Mutating an antibody Fv against a DUF4248 protein

A glutamate in one helix of the target, a DUF4248 domain-containing protein from Porphyromonadaceae, meets the starting antibody Fv through a salt bridge, a backbone hydrogen bond and packing. The structures and outcomes described here are predictions from a structural model, plausible but not verified by measurement.

Target: MRTMKTPTQASCEVPPLEFRAYAVKELATLYFPHCEPGYAGRCLRRLIRRDPELLRQLQERGYRTRAHYLPPVAVQVLLEHLGTPQDFYEILRKS

Starting Fv: VH: QVQLVESGGGVAQPGRSLRLSCAASGFAFDTRGMHWVRQAPGKGLEWVAGINHDGSEKYYTDSVKGRFTISRDNSRSTLYLDINSLRAEDTAVYYCARGKNMTSYASLGLWGLGTLVTVSS VL: DIQVTQSPSSLSAFVGDRVTITCRASQGISNRLNWYQQKPGRAPKLLISSATTLQRGVPSRFTASGSGTHFTLTISSLQPEDFATYYCQQDYDHSNPAFGGGTKVDIK

The predicted pose of the binder on its target:
């Protein structure tokens, strides 16, 4: 499993989000595609935990602390807050 | 509670300087681009400046380039606008606004109440 | 720079009327067009993003369409609380996300 990647693997295509439930690890690997899935999961949970607005909106849509899955409407809230995984990846690649 | 609170407005003479501040709360400030939009009395909205999530990209409308500086302190969840060489046409309500995501794209879903800057001799 | 031009600059209408406001961009901007509502003494409120996406809490009587250079905002049945000034704004260009000149919608 890969950790945060080296520059030589900077470009990859991130699949678009579908309207469905996602495992938190599955979704995290879309936002952090060059990280090991467990690490990616921790990064995504940290983003959520640090953002009171995001956490509240996710909880209103069925997210519970330490949940393994996000229902479809919660995935849409993430999309609204973070943008698409592709947009998020492009930001990280430029930095 | 999610909010943006501007401060630092007031009356100033032409040629002077002011610093506007925008205190953000209730969300992860460093995940969002931020913007200043102004509105002169009785006039329309004018985008002034924008900054991405970490401050690596900054953009200004032409009429303020060289005079205004946008900046952010993510550790304090605060956005700034340093206004130098004030002119009468800078008289306006200045709004702090939050972008959609980490980029500097200006889809502005959250706004402060504004702070008034009046430039008079 | 990308210019956006709104029309009309003002209009008067009765409650219940259908109202359409037009925004034109000086070049193609894909779907990167936003609509805002502003009431006197208040901050603007985002109504529509990405040309057609209705924001949470905005009544379904607001609809928007367009892509490229021609965009519209429609209020299907104008309500008393809809009397306001409406702005379009392109966010295609990070360096100049310009607002239109505004459309004031008044009671007739």
């Amino acid at each position: 499993m890969r950790t945060m990647k080296t520059p030589t693997q900077a470009s990859c295509e991130v699949p678009p989000l579908e309207f469905r439930a996602y495992a938190v690890k599955e979704l995290a690997t879309l936002y952090f595609p060059h990280c090991e899935p467990g690490y990616a999961g921790r990064c995504l949970r940290r983003l959520i935990r640090r953002d009171p607005e995001l956490l509240r909106q996710l909880q209103e849509r069925g997210y519970r602390t330490r949940a393994h899955y996000l229902p479809p409407v919660a995935v849409q809230v993430l999309l609204e807050h973070l943008g698409t995984p592709q947009d998020f990846y492009e930001i990280l690649r430029k930095s | 509670q999610v909010q943006l609170v501007e401060s630092g407005g007031g009356v100033a003479q032409p040629g002077r300087s002011l610093r506007l501040s925008c205190a953000a709360s209730g969300f992860a400030f460093d995940t969002r681009g931020m913007h200043w939009v102004r509105q002169a009395p009785g006039k329309g909205l004018e985008w002034v400046a924008g900054i991405n999530h970490d401050g690596s990209e900054k953009y200004y409308t032409d009429s303020v380039k060289g005079r205004f500086t946008i900046s952010r302190d993510n550790s304090r969840s605060t956005l700034y606008l340093d206004i130098n060489s004030l002119r009468a046409e800078d008289t306006a309500v200045y709004y702090c606004a939050r972008g959609k995501n980490m980029t500097s794209y200006a889809s502005l879903g959250l706004w402060g109440l504004g702070t008034l800057v009046t430039v008079s001799s | 720079d990308i210019q956006v031009t709104q029309s009309p600059s003002s209009l008067s209408a009765f409650v219940g009327d259908r109202v359409t406001i037009t925004c034109r961009a000086s070049q193609g901007i894909s779907n990167r067009l936003n609509w805002y509502q502003q009431k006197p003494g208040r901050a603007p409120k985002l109504l529509i993003s990405s040309a057609t996406t209705l924001q949470r809490g905005v009544p379904s009587r607001f609809t928007a369409s367009g892509s490229g250079t021609h965009f519209t905002l429609t209020i299907s049945s104008l309500q008393p609380e809809d009397f306001a000034t409406y702005y379009c704004q392109q966010d295609y260009d990070h360096s100049n996300p310009a607002f239109g000149g505004g459309t004031k919608v008044d009671i007739k």

That glutamate is E53. Target residues have no prefix, while H: and L: mark the binder's heavy and light chains, each numbered sequentially. Every step mutates the reference, the best design so far, and is compared with it.

Step 1. H:F27A + H:D30E alters CDR-H1, where H:F27 grazes D51, P52 and E53, and H:D30 forms a salt bridge with R50. For target binding, the pair is predicted to be highly detrimental and is dropped. No reliable pose emerges. Glutamate preserves the charge, so its extra length or the lost aromatic ring may be responsible.

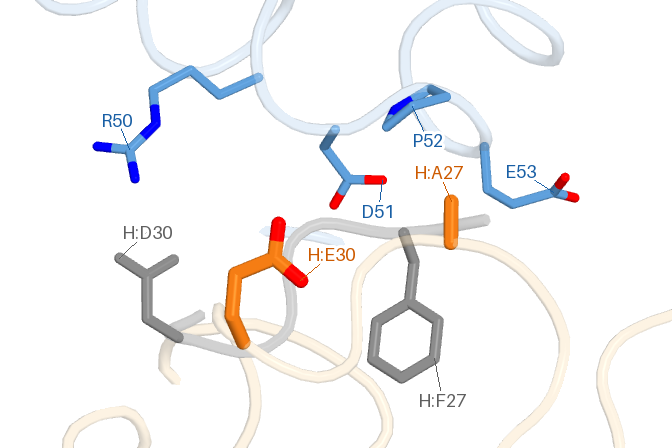
H:F27A + H:D30E near R50, D51, P52 and E53, with old side chains gray, new ones orange and target residues blue. Only one of the repeated predictions is pictured each time, with dashes for its possible hydrogen bonds; the text follows the consensus of the predictions, so the two can differ.

Step 2. H:A28I + H:R32H + H:N101K replaces an alanine packed on D51, an arginine hydrogen-bonded to H81, and a CDR-H3 asparagine brushing H81, L82 and G83. Once these are introduced, the modelled interaction weakens sharply, and the reference stands. The model cannot place the variant confidently; histidine may lack arginine's reach, but no mutation is isolated.

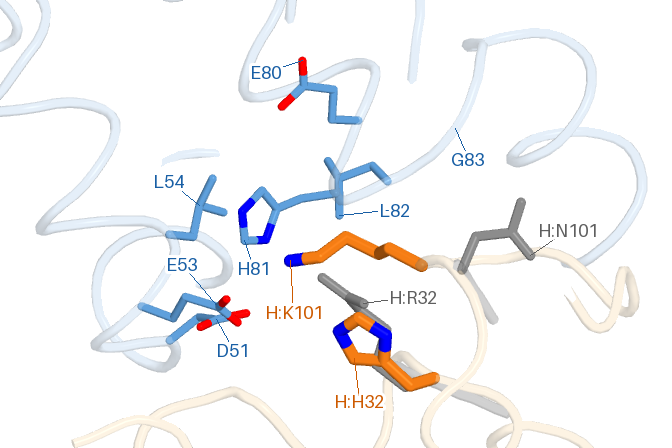
H:N101K and H:R32H overlaid on the reference pose near E53, H81 and L82.

Step 3. H:G26S + H:R98N changes two partners of E53: the glycine hydrogen-bonds to it backbone to backbone, and the arginine forms a salt bridge. With both introduced, predicted affinity falls steeply, so neither is kept. The pose becomes uncertain, perhaps because short, neutral asparagine cannot replace the ion pair.

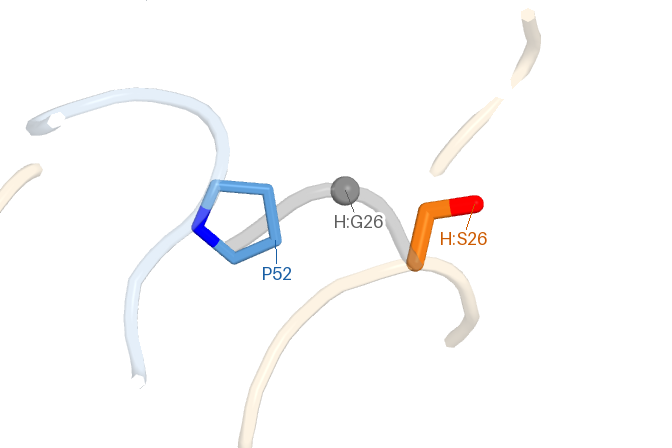
H:G26S near P52.

Step 4. H:F27N + L:R56D replaces the phenylalanine beside P52 and a CDR-L2 arginine that pairs with E80 but lies near the like-charged R61. The combination is predicted to harm binding severely and is discarded. There is no dependable pose, though aspartate could repel E80 and losing the ring could unsettle CDR-H1.

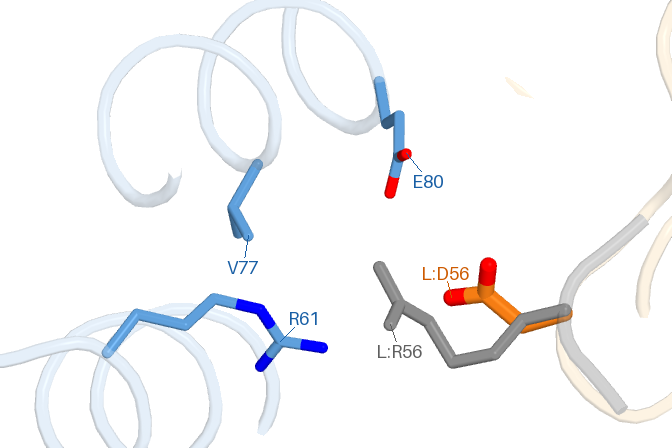
L:R56D overlaid on the reference pose near R61, V77 and E80.

Step 5. H:G26E + H:D30R changes the glycine bonded to E53 and the aspartate paired with R50. The computed interaction becomes far weaker, leaving the reference in place. No convincing complex forms. Each mutation would put a like charge near the old partner, making repulsion a reasonable suspect.

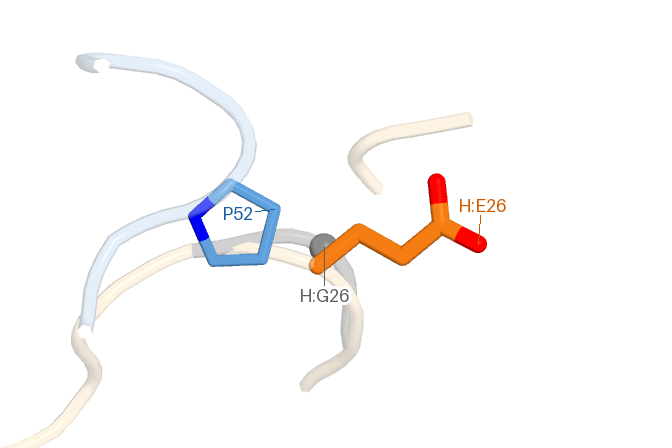
H:G26E overlaid on the reference pose near P52.

Step 6. H:D30S + H:R98Q + L:R56N neutralizes the salt-bridge partners of R50, E53 and E80. Predicted affinity drops greatly, and the set is abandoned. The binder has no settled position, which suggests that polar groups cannot stand in for all these charges at once.

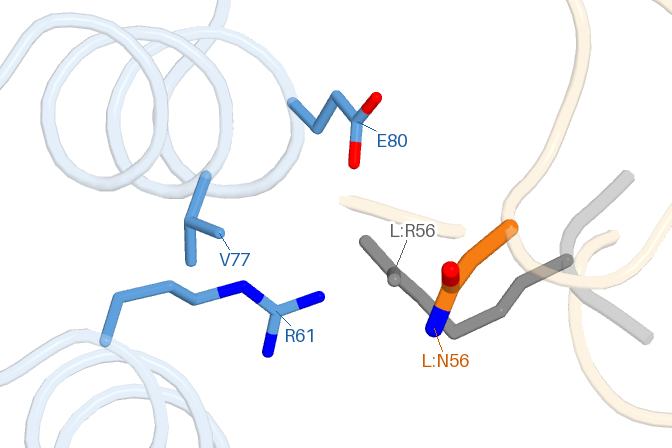
L:R56N near R61, V77 and E80.

Step 7. H:A28T + H:R32Y + H:M102V alters the contacts with D51 and H81, along with a CDR-H3 methionine packed on F88 and I91. In the model, this is very damaging to binding, and the reference stays. Without a trustworthy pose the cause is unclear, although positions H:28 and H:32 also changed in step 2.

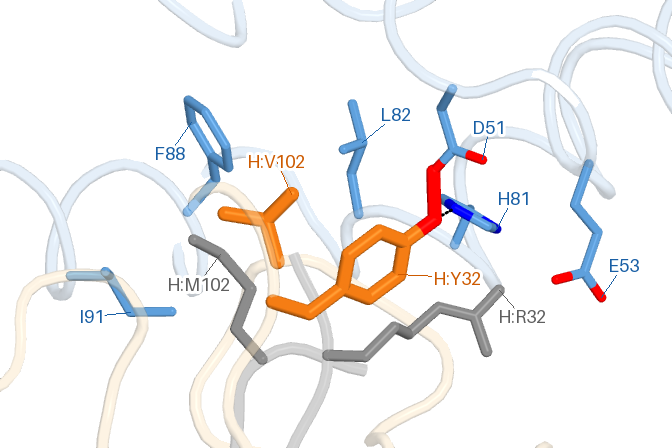
H:M102V and H:R32Y near H81, L82, F88 and I91.

Step 8. H:A28V + H:K100Y + L:R56V replaces the alanine on D51, a CDR-H3 lysine skimming E80 and H81, and the arginine paired with E80. The interaction is expected to weaken greatly, so all are set aside. Placement is again uncertain. Every larger residue tried at H:28 so far accompanies a loss, hinting at limited room.

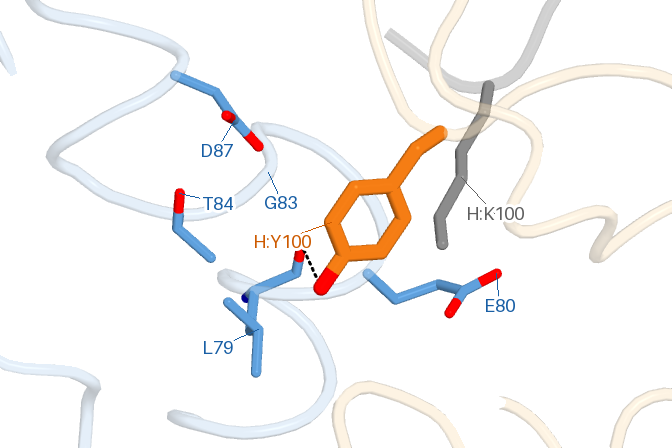
H:K100Y near E80, G83 and D87.

Step 9. H:T103M + L:R56S changes a CDR-H3 threonine packed on I91 and the arginine between E80 and R61. Predicted affinity rises, and this variant becomes the reference. H:M103 packs on D87 as well as I91, while L:S56 makes no lasting contact. Wider packing, relief of repulsion from R61, or both may explain the gain. The salt bridge to E80 appears dispensable.

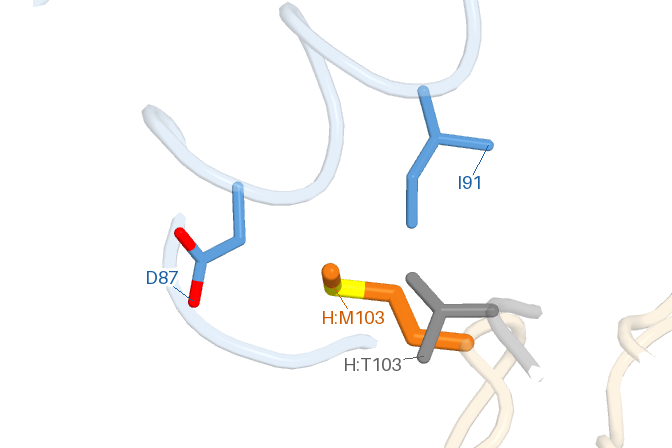
H:T103M near D87 and I91.

Step 10. H:M102V + L:R32Y + L:H94Y shortens the methionine on F88 and I91 and replaces CDR-L1 and CDR-L3 residues that lack steady target contacts. The predicted effect on binding is strongly detrimental, and none is retained. No credible pose results, and the earlier contacts do not reveal why.

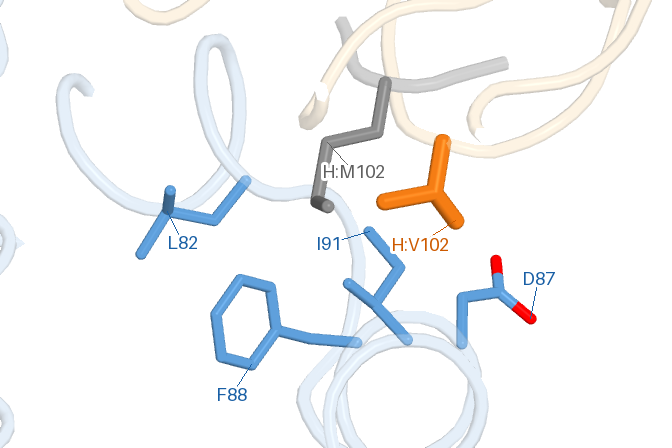
H:M102V near L82, F88 and I91.

Step 11. H:T31L + H:D54I + H:M102V replaces a CDR-H1 threonine grazing R50 and D51, a CDR-H2 aspartate grazing S95, and the same methionine. Once they are introduced, the modelled interaction strengthens, giving a new reference. H:L31 packs on L47, H:V102 retains F88 and I91, and H:N101 gains packing on L82; H:I54 still only brushes S95. Added hydrophobic contact probably helps. Valine is tolerated at H:102, so the losses in steps 7 and 10 more likely involve its companions.

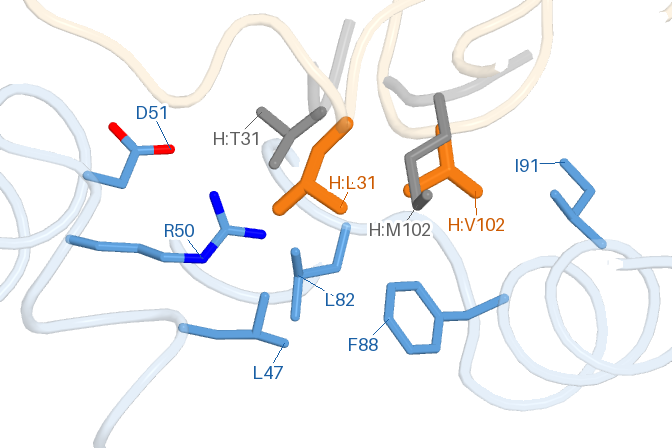
H:M102V and H:T31L near L47, L82, F88 and I91.

Step 12. H:G26M + H:F27L + H:D30S changes the CDR-H1 residues lying along R50 to E53. Computed affinity falls a long way, and the reference is unchanged. The pose is unreliable. Serine gives up the charge that pairs with R50, and replacing glycine may restrict the backbone that meets E53.

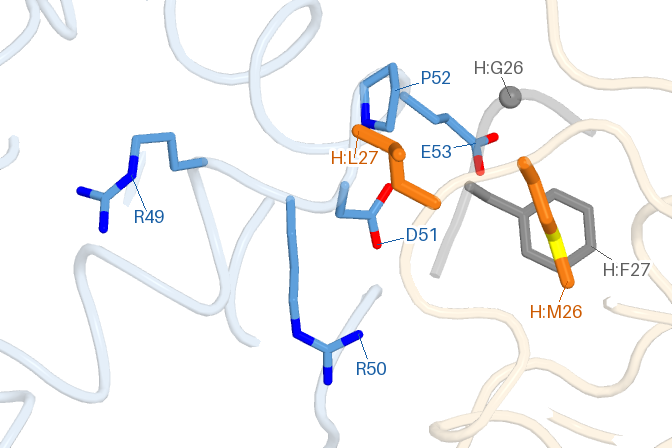
H:F27L and H:G26M overlaid on the reference pose near R50, P52 and E53.

Step 13. H:G26N + H:L31E + H:R32Q alters the backbone partner of E53, the leucine on L47 and the arginine bonded to H81. These are predicted to be very unfavorable for binding and are not carried forward. No pose is well supported. Among several possible causes, glutamate is a poor match for the nonpolar L47.

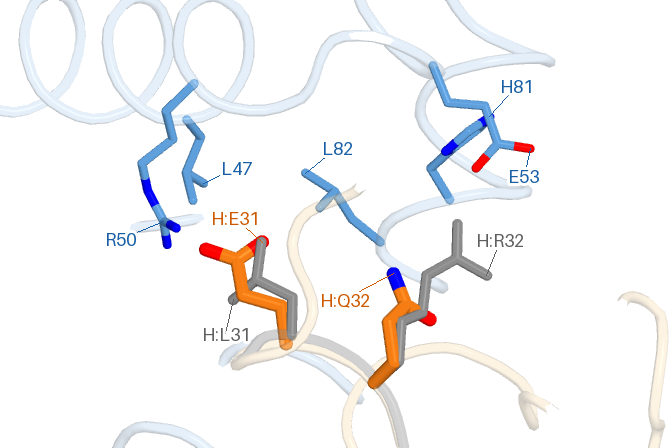
H:L31E and H:R32Q overlaid on the reference pose near L47, E53 and H81.

Step 14. H:L31T + H:H53N restores threonine in place of the leucine on L47 and replaces a CDR-H2 histidine lightly touching I91. The predicted interaction weakens, so the reference holds. H:T31 packs on L82 instead, H:N53 stays marginal, and H:E57 gains a salt bridge with K94. That gain seemingly cannot offset losing the L47 contact, the histidine, or both.

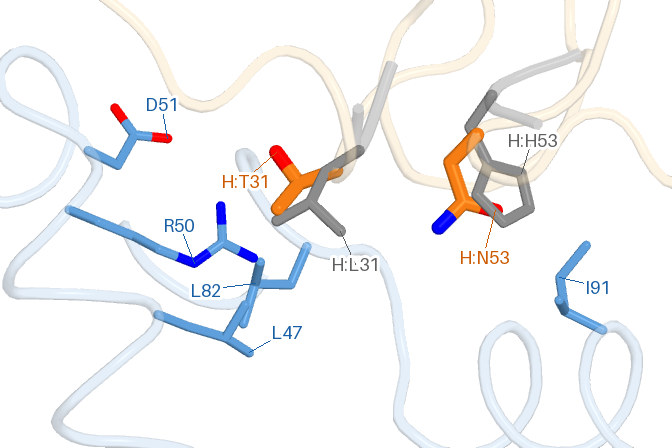
H:L31T and H:H53N near L47, L82 and I91.

Step 15. H:F27W + H:R98H changes the ring beside P52 and the arginine paired with E53. Expected affinity declines sharply, and both are discarded. The model finds no firm pose. Histidine, like asparagine and glutamine earlier, is shorter and largely uncharged, though tryptophan's bulk may also matter.

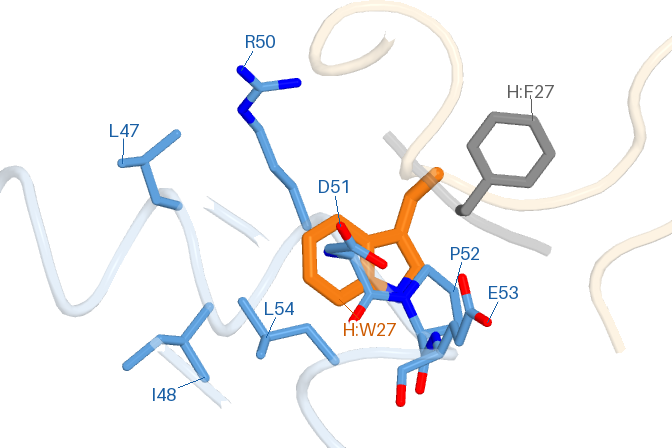
H:F27W overlaid on the reference pose near D51, P52 and E53.

Step 16. H:M103V + H:Y105K + L:Y92L replaces the methionine on D87 and I91 and two tyrosines, in CDR-H3 and CDR-L3, without steady target contacts. For binding, the set is predicted to be highly beneficial, and it becomes the reference. H:V103 packs on L82, G83 and D87, while H:N101 gives up L82 and G83. H:R32 trades its H81 hydrogen bond for a salt bridge with E53, H:H53 hydrogen-bonds to the I91 backbone, and H:E57 pairs with K94. L:L92 stays out of contact, and H:K105 lies near the like-charged K94. The gain may therefore reflect a resettling of the interface, with no single mutation proven responsible.

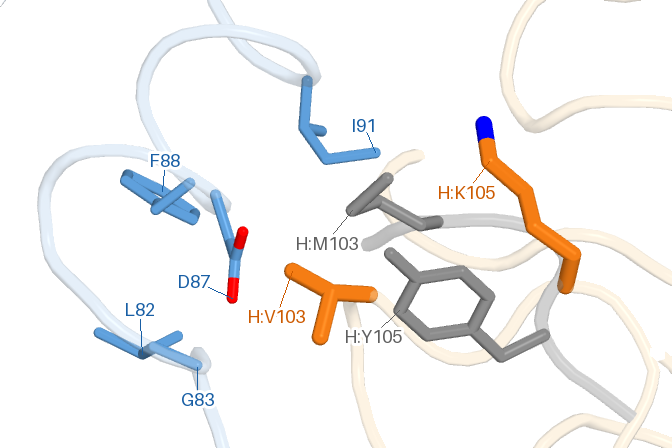
H:M103V and H:Y105K near L82, G83, D87 and I91.

Step 17. H:A28Y + H:R32T + H:N101F replaces the alanine on D51, the arginine now paired with E53, and an asparagine that packs on H81 and hydrogen-bonds to the E80 backbone. The modelled interaction weakens drastically, and the reference stays. No confident placement remains, plausibly because aromatic bulk is added while polar anchors are removed.

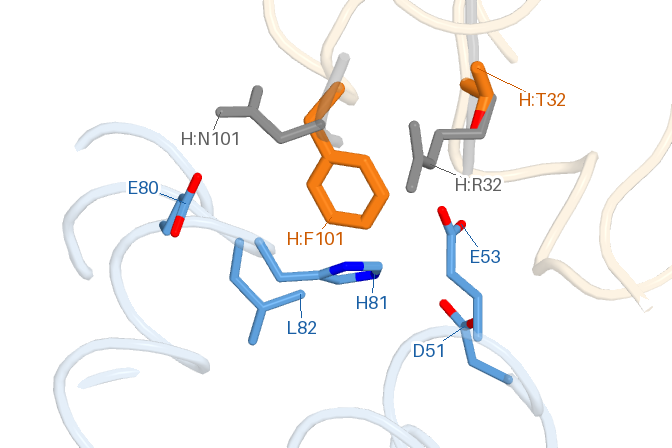
H:N101F and H:R32T overlaid on the reference pose near E53, E80 and H81.

The best design comes from step 16. It differs from the start by H:T31L + H:D54I + H:M102V + H:T103V + H:Y105K + L:R56S + L:Y92L, and is predicted to bind far better, with a confidently modelled interface.

Final Fv: VH: QVQLVESGGGVAQPGRSLRLSCAASGFAFDLRGMHWVRQAPGKGLEWVAGINHIGSEKYYTDSVKGRFTISRDNSRSTLYLDINSLRAEDTAVYYCARGKNVVSKASLGLWGLGTLVTVSS VL: DIQVTQSPSSLSAFVGDRVTITCRASQGISNRLNWYQQKPGRAPKLLISSATTLQSGVPSRFTASGSGTHFTLTISSLQPEDFATYYCQQDLDHSNPAFGGGTKVDIK

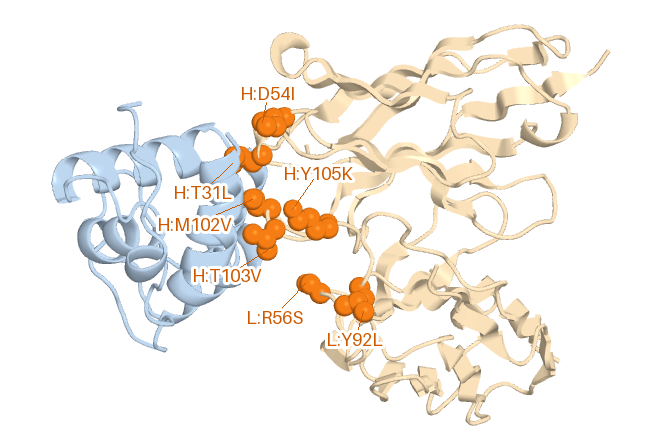
The final complex, with the target pale blue, the binder pale orange and side chains that differ from the start as orange spheres.

The predictions favor a heavy-chain interface with complementary charges: arginines at H:32 and H:98 for E53, aspartate at H:30 for R50, and glutamate at H:57 for K94. They also favor glycine at H:26 against the E53 backbone, phenylalanine at H:27 and a small alanine at H:28 against D51.

Aliphatic side chains suit the nonpolar surfaces: leucine at H:31 on L47, valine at H:102 on H81, L82, F88 and I91, valine at H:103 on L82, G83 and D87, and isoleucine at H:54 along K94. H:N101 and H:H53 supply hydrogen bonds to the backbone of E80 and I91, while a neutral serine suffices at L:56.

The predictions argue against removing the charges facing R50 and E53, enlarging H:26 or H:28, replacing H:F27, or putting an acid against L47. Since every step combines mutations, these preferences remain inferences about individual positions.